# Side-chain swaps in an antibody Fv against putative nuclease p44

The target was putative nuclease p44 from Actinomycetes.

Target sequence: MAEIRENPIERHLLTQCRAHGFLCLKFISPARGGIPDRIVVTSGTHGTVFVEVKRPGEEPDPRQRATHAKMRRFGAEVYVVNSYTAVEHLMQYLSGASNAAQTKQSA

Starting Fv, numbered sequentially along each chain: VH: QVQLVQSGAEVKKPGSSVKVSCKASGGIFGLYYIHWVRQAPGQGLEWIGRIDGDPGKTNYNQKFKGRATITADKSTSTAYMELSSLRSEDTAVYYCARDDTKTYKGMLYWGQGTLVTVSS VL: QIQLTQSPSSLSASVGDRVTITCSASSSLYYIYWYQQKPGKAPKAWIYYTDSLASGVPSRFSGSGSGTDYTLTISSLQPEDFATYYCQQHYSKPWTFGGGTKVEIK

Co-folded model of the target and the binder:
């Protein structure tokens, strides 16, 4: 049996969310396919966002892409991360409003 | 500001190779695909392939298998497309285009195009 | 590979006219993209995910469709809309484009 390797992108997301004070939860929707597999809860203007985690260099399949587009149409923030760079950029992006809150708390 | 700047026009003989460059500025190179698309005179658009900026994975249109090679230099934010064994029907404008891996909204930003003319 | 057939290949219309361009796919899709191209210029992203306008696209443009049949509509044609419009699928590799629809103003 071929061993299924741990996804380093998912581990990086979990570690980075912890470092930024974000709560990263597993999300499962058995009734609807293509739903992102993670929820990231922030305290900033982004609030709660959905994150699809792929293996390095992999892209979402067509069903996932269609579902993500529909979720975005209804106002959800949906992101795909498939590299360390993508995870780190998402953390910076989500922290923009957190930087403002952090500055307020420091003052 | 996102900008894709391509290398200049080329005139090539049949059987030779061409390498077109695409320097991307504005944003983080590891967050997007660089696609290569060509357009023969008076014709439509044809996808050649793409490369992601991290980890550098490539995908090709099978039509160009064995002739097209797409590479990238992350340190200079530059993608390259090399097409070998050129024929007159490879005469076209070659575009690079950026696709955001975060949301997959398509080829949002395009280079200015590079005319490659293949003639004897 | 998925073939996209655009209709009409060209059309002429007057300023103010409602213009509709169709894109038919050889297989069912979830969505399509549209690009605008003017002579001598690179294509511009115009509509993504069937009905979402790209940044800077005027609200007179709209997209619709599902399955194999998609449309781009210009509610009131303007002189600056003179261009060729291409649909593009992102369902299965290779990514393919329609043959284009050239819109000319009378």

Every structure and binding outcome here was a computed prediction, not a measurement.

## Trial 1: Light-chain His90

With light-chain histidine 90 swapped to aspartate, the modelled complex seemed far more tightly bound. In CDR-L3, His90 had packed against target Arg65 and hydrogen-bonded to it through the backbone. Asp90 kept only the backbone bond, and the heavy-chain CDR-H2 loop lost some contacts, so the contacts alone did not explain the gain. A negative side chain plausibly suited the positive arginine nearby. This variant became the running best.

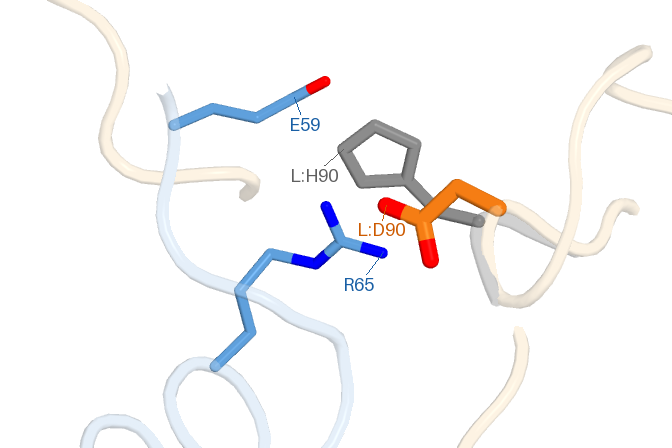
Light-chain histidine 90 (gray) to aspartate (orange), with target Glu59 and Arg65 in blue. Here and below, any dashes link polar atoms that lie close in one sampled model; the discussion ignores those that don't recur across predictions.

## Trial 2: Heavy-chain Leu31 and Thr103

In silico, swapping heavy-chain leucine 31 to histidine and threonine 103 to serine lowered affinity sharply. Leu31, in CDR-H1, had rested on Thr85, Ala86 and His89 of a target helix, while Thr103, in CDR-H3, only grazed target Arg72. The variant could not be placed reliably, leaving its contacts unknown. Losing the nonpolar leucine was the likelier cause, though the swaps were not separated. Neither was kept.

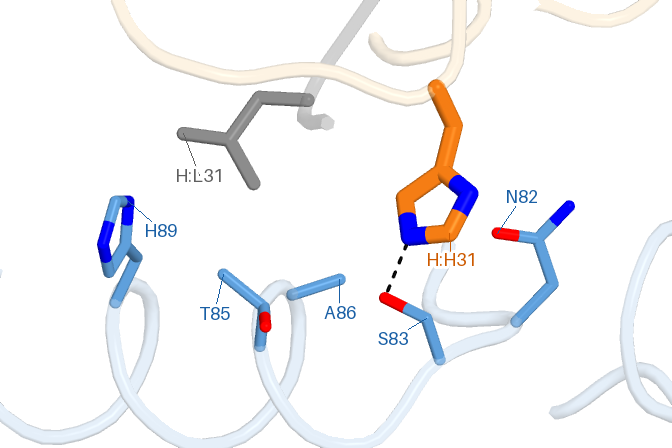
Heavy-chain leucine 31 to histidine, with target Thr85, Ala86 and His89.

## Trial 3: Heavy-chain Arg50 and Pro55

When heavy-chain arginine 50 went to glutamate and proline 55 to leucine, both in CDR-H2, predicted binding went down. Arg50 had formed a salt bridge with target Glu59, whereas Glu50 put two negative charges close together. Leu55 traded the proline's contact with target Gly57 for packing against target Pro56 and Ser83. Repulsion probably outweighed the new contacts there and elsewhere, and the running best stood.

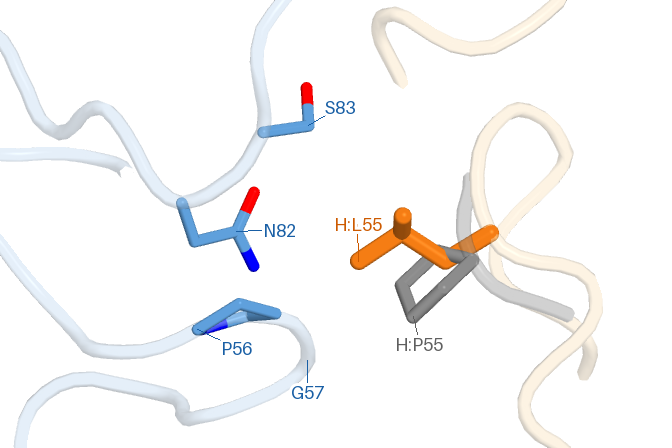
Heavy-chain proline 55 to leucine, with target Pro56, Gly57, Asn82 and Ser83.

## Trial 4: Heavy-chain Tyr104 and light-chain Tyr31

Between the running best and a variant swapping heavy-chain tyrosine 104 to leucine and light-chain tyrosine 31 to phenylalanine, the better predicted binder was the running best. In CDR-H3, Leu104 still lay against target Pro60 and Arg65 but lost the hydrogen bond to Glu59. In CDR-L1, Phe31 covered target Pro62, Arg65 and Ala66 but lost the hydrogen bond to Arg65. With packing preserved, one or both missing hydroxyls may have accounted for the drop.

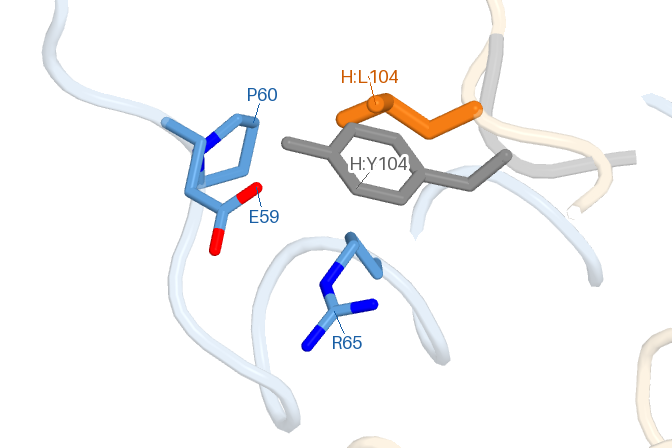
Heavy-chain tyrosine 104 to leucine, with target Glu59, Pro60 and Arg65.

## Trial 5: Heavy-chain Leu31

With heavy-chain leucine 31 swapped to asparagine, the modelled complex seemed much more loosely bound. Asn31 hydrogen-bonded to target His89 but gave up the leucine's packing across Thr85, Ala86 and His89. Since the two side chains are similar in size, this suggested that the helix favored nonpolar contact over a polar bond competing with water. Leu31 stayed.

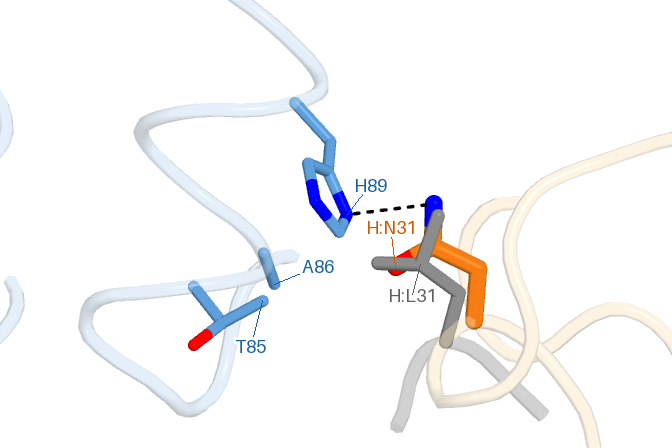
Heavy-chain leucine 31 to asparagine, with target Thr85, Ala86 and His89.

## Trial 6: Heavy-chain Leu31

In silico, heavy-chain leucine 31 to tyrosine cut affinity by a large margin. The ring still met target His89 but no longer packed against Thr85 or Ala86, and a new hydrogen bond from light-chain Ser52 to target Arg73 did not compensate. Shape apparently mattered too, with a branched leucine fitting where a long, flat aromatic did not. The swap was dropped.

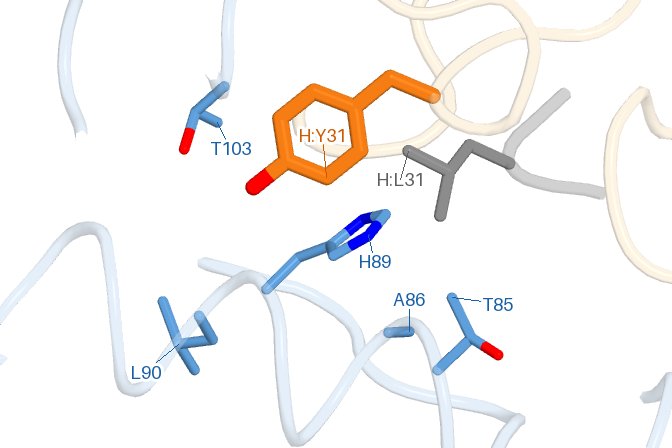
Heavy-chain leucine 31 to tyrosine, with target Thr85, Ala86, His89 and Leu90.

## Trial 7: Heavy-chain Pro55 and light-chain Asp51

When heavy-chain proline 55 went to asparagine and light-chain aspartate 51 to serine, predicted binding stayed about level. Asn55 only brushed target Gly57, where the proline had packed, and Ser51 in CDR-L2 gave up the salt bridge to target Arg73. Meanwhile, heavy-chain Lys102 gained packing against target Tyr79, and heavy-chain Tyr104 a hydrogen bond to target Asn82. Gains and losses may have cancelled. Neither swap was carried forward.

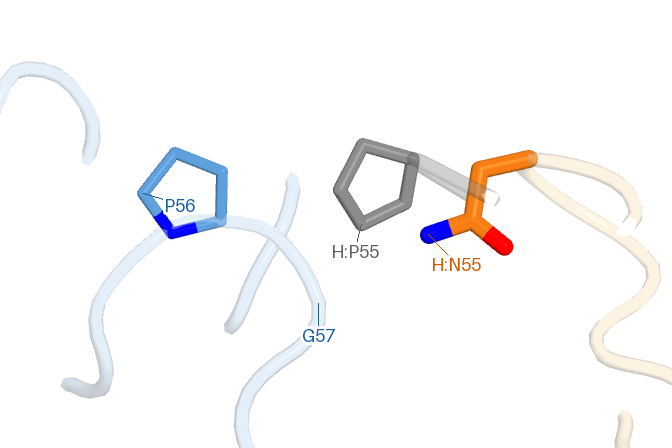
Heavy-chain proline 55 to asparagine, with target Pro56 and Gly57.

## Trial 8: Light-chain Asp90

Of the running best and the light-chain aspartate 90 to tryptophan variant, the better predicted binder was the running best, by far. Trp90 leaned on target Arg65 but lacked the backbone hydrogen bond, and light-chain Tyr30 lost its packing against target Ala66. New heavy-chain contacts did not rescue it. Together with trial 1, this suggested that a small acid suited the arginine better than a ring did.

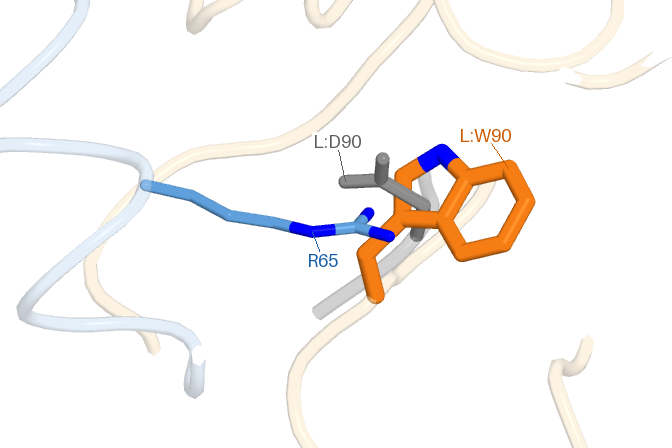
Light-chain aspartate 90 to tryptophan, with target Arg65.

## Trial 9: Heavy-chain Lys57 and light-chain Tyr49

With heavy-chain lysine 57 swapped to serine and light-chain tyrosine 49 to isoleucine, the modelled complex seemed more loosely bound. Lys57, in CDR-H2, had only skimmed target Gly57, and serine made no lasting contact. In CDR-L2, Ile49 kept the packing against target Ala69 but could not replace the tyrosine's hydrogen bond to Arg72. That bond looked like the larger loss, although neither swap was tried alone. Both were dropped.

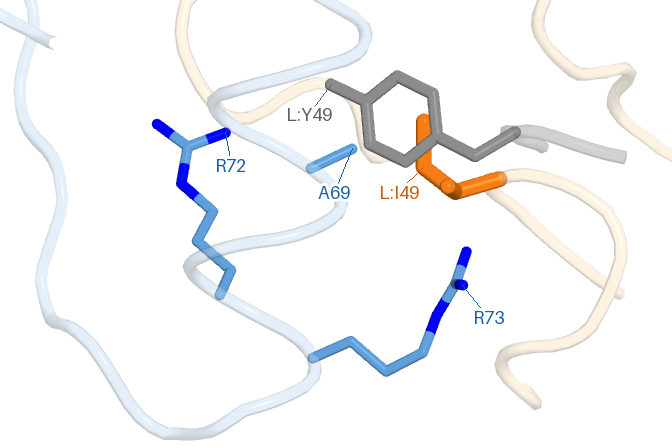
Light-chain tyrosine 49 to isoleucine, with target Ala69, Arg72 and Arg73.

## Trial 10: Heavy-chain Ile28 and Lys102

In silico, swapping heavy-chain isoleucine 28 to leucine and lysine 102 to serine left affinity about the same. Leu28, in CDR-H1, sat against target His89 just as its isomer had. In CDR-H3, the lysine's hydrogen bond to target Asn82 gave way to a backbone-to-backbone bond with Val80, on a target strand. Contacts lost by heavy-chain Asp54 and Pro55 may have offset any benefit, and the running best was unchanged.

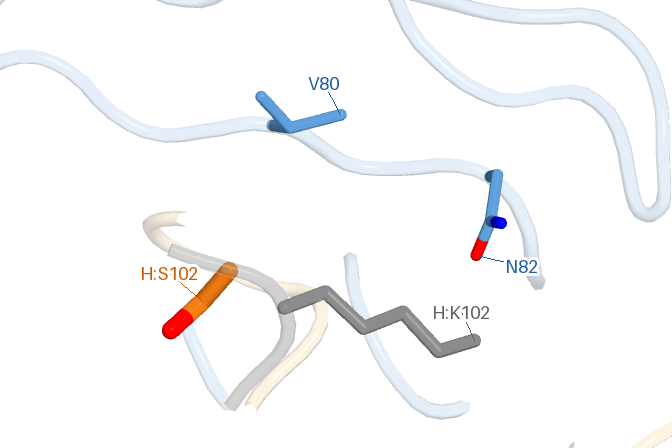
Heavy-chain lysine 102 to serine, with target Val80 and Asn82.

## Trial 11: Heavy-chain Gly53

When heavy-chain glycine 53 went to proline, predicted binding more or less stayed put. Neither residue made a consistent contact with the target, though neighboring Asp54 stopped packing against target Ser83. CDR-H2 seemingly tolerated a stiffer backbone here without profiting from it. Gly53 was retained.

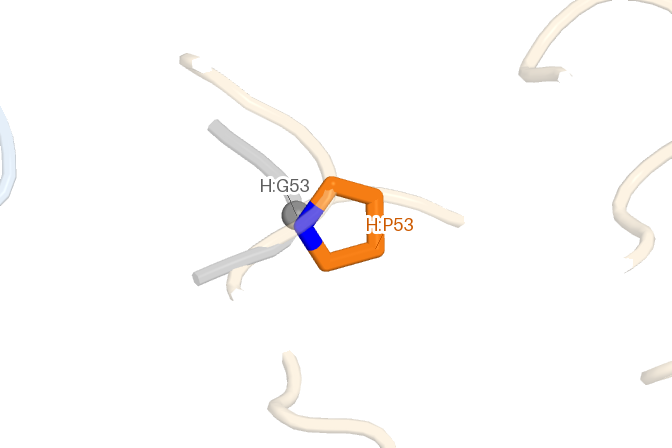
Heavy-chain glycine 53 to proline, with no target residue close enough to draw.

## Trial 12: Heavy-chain Pro55 and Lys102

Between the running best and a variant swapping heavy-chain proline 55 to asparagine and lysine 102 to threonine, the better predicted binder was the variant. Asn55 loosened the contact with target Gly57, while Thr102 exchanged the bond to target Asn82 for backbone pairing with Val80. Heavy-chain Thr103 gained packing against target Tyr79, and heavy-chain Tyr33 a hydrogen bond to target Glu59. Against that, heavy-chain Asp54 lost its contacts with target Ser83 and Thr85, and target Arg65 lost its bond to light-chain Tyr31 and sat near the like-charged heavy-chain Arg50.

Beta-branched threonine favors an extended backbone, which may have helped alongside the target strand. Serine had made the same backbone bond without a net gain, however, and neither swap was isolated. Both were carried forward.

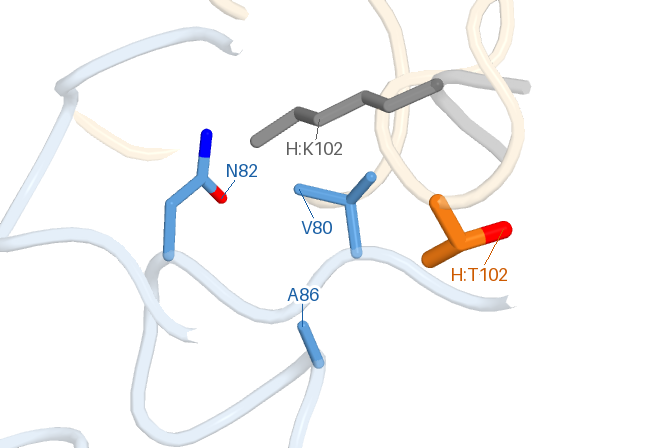
Heavy-chain lysine 102 to threonine, with target Val80, Asn82 and Ala86.

## Trial 13: Heavy-chain Ile28 and light-chain Tyr31

With heavy-chain isoleucine 28 swapped to glutamine and light-chain tyrosine 31 to arginine, the complex was predicted to be far more loosely bound. Ile28 had rested on target His89, and Tyr31 on target Pro62, Arg65 and Ala66. No trustworthy arrangement emerged for the variant, so repulsion between the new arginine and target Arg65 was only a guess, as was lost packing at either site. Both swaps were discarded.

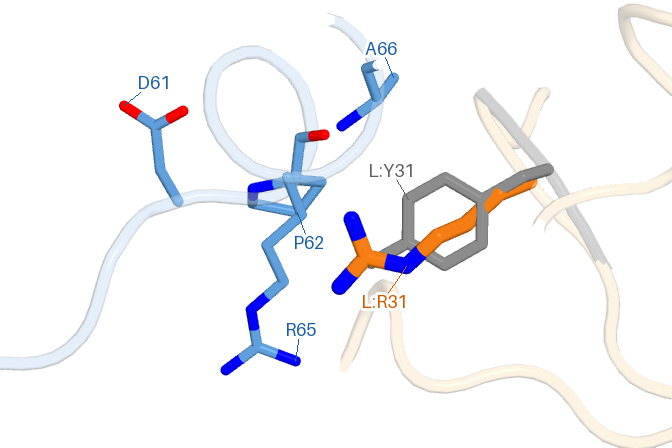
Light-chain tyrosine 31 to arginine, laid onto the earlier design's pose, with target Asp61, Pro62, Arg65 and Ala66.

## Trial 14: Heavy-chain Leu31 and light-chain Tyr30

In silico, heavy-chain leucine 31 to alanine plus light-chain tyrosine 30 to phenylalanine lowered affinity steeply. Phe30, in CDR-L1, preserved the packing against target Pro62, Arg63 and Ala66. The short Ala31 reached target His89 but not Thr85 or Ala86, and heavy-chain Tyr33 lost its bond to target Glu59. The earlier single swaps at heavy-chain position 31 made alanine the main suspect, without clearing phenylalanine. The running best stood.

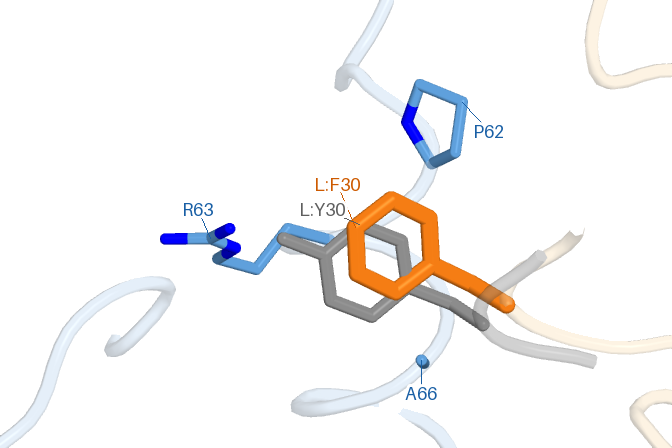
Light-chain tyrosine 30 to phenylalanine, with target Pro62, Arg63 and Ala66.

## Trial 15: Heavy-chain Leu31

When heavy-chain leucine 31 went to glycine, predicted binding fell a long way. Without a side chain, the position lost its hold on target Thr85, Ala86 and His89. Heavy-chain Ile28 also came off target His89, and heavy-chain Thr103 off target Tyr79, suggesting that the leucine helped seat other residues as well. It stayed in place.

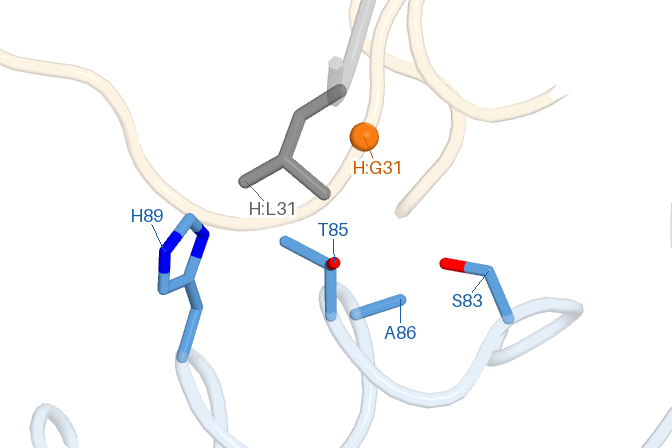
Heavy-chain leucine 31 to glycine, with target Ser83, Thr85, Ala86 and His89.

## Trial 16: Heavy-chain Tyr33 and Lys105

Of the running best and a variant swapping heavy-chain tyrosine 33 to asparagine and lysine 105 to leucine, the better predicted binder was the variant. Asn33, in CDR-H1, kept the hydrogen bond to target Glu59, while Leu105, in CDR-H3, grazed target Arg72 as the lysine had. Light-chain Lys93 lost its salt bridge to target Glu59. These contacts did not explain the gain, though removing a positive charge near the arginine may have helped. Both swaps were kept.

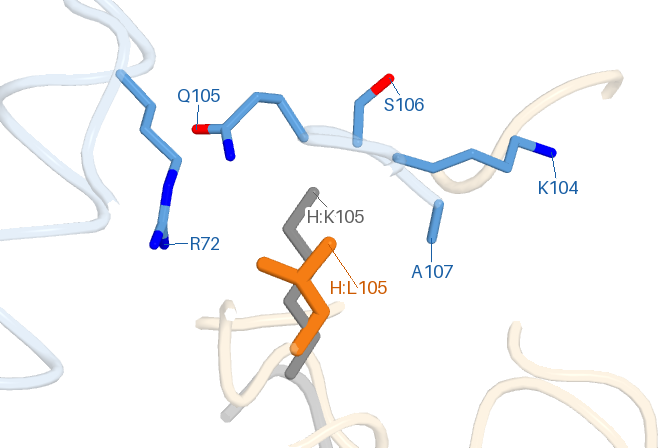
Heavy-chain lysine 105 to leucine, with target Arg72, Lys104, Gln105, Ser106 and Ala107.

## The overall best design

The best design came from trial 16: VH: QVQLVQSGAEVKKPGSSVKVSCKASGGIFGLYNIHWVRQAPGQGLEWIGRIDGDNGKTNYNQKFKGRATITADKSTSTAYMELSSLRSEDTAVYYCARDDTTTYLGMLYWGQGTLVTVSS VL: QIQLTQSPSSLSASVGDRVTITCSASSSLYYIYWYQQKPGKAPKAWIYYTDSLASGVPSRFSGSGSGTDYTLTISSLQPEDFATYYCQQDYSKPWTFGGGTKVEIK

It differed from the start by light-chain Asp90 and heavy-chain Asn33, Asn55, Thr102 and Leu105. Its interface was modelled with confidence, and it was predicted to bind far better than the starting Fv.

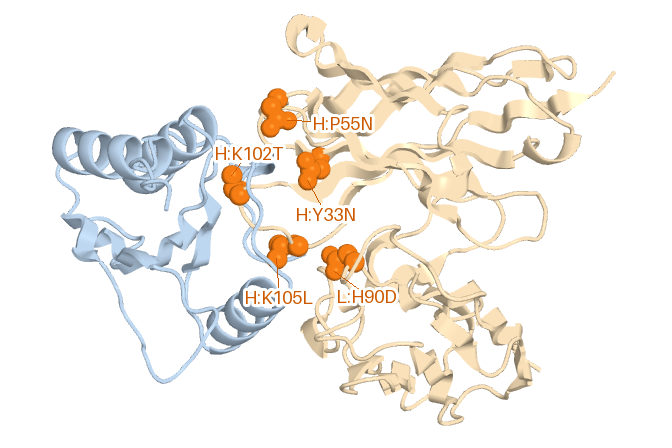
The whole final complex, with the target pale blue, the binder pale orange and the side chains that differ from the start as orange spheres.

## What the predictions favored

The clearest preferences were for leucine at heavy-chain 31, spanning target Thr85, Ala86 and His89, and for a small acid at light-chain 90, which formed a salt bridge with target Arg65 in the final model.

Tyrosines supplied much of the remaining packing. Light-chain Tyr30, Tyr31, Tyr49 and Tyr91 lined the target helix from Pro62 to Ala69, and heavy-chain Tyr104 lay against target Glu59, Pro60, Arg65 and Val80. Heavy-chain Arg50 and Asn33 offered target Glu59 a positive charge and a hydrogen bond, while heavy-chain Thr102 and Thr103 met the strand at target Val80 and Tyr79. Light-chain Asp51 paired with target Arg73, though a double swap removed that bridge at no clear cost.

The predictions argued most strongly against polar, aromatic or tiny residues at heavy-chain 31 and bulky rings at light-chain 90. On the weaker evidence of paired swaps, they also disfavored an acid at heavy-chain 50, arginine at light-chain 31, and nonpolar replacements for the tyrosines at heavy-chain 104 and light-chain 31 and 49.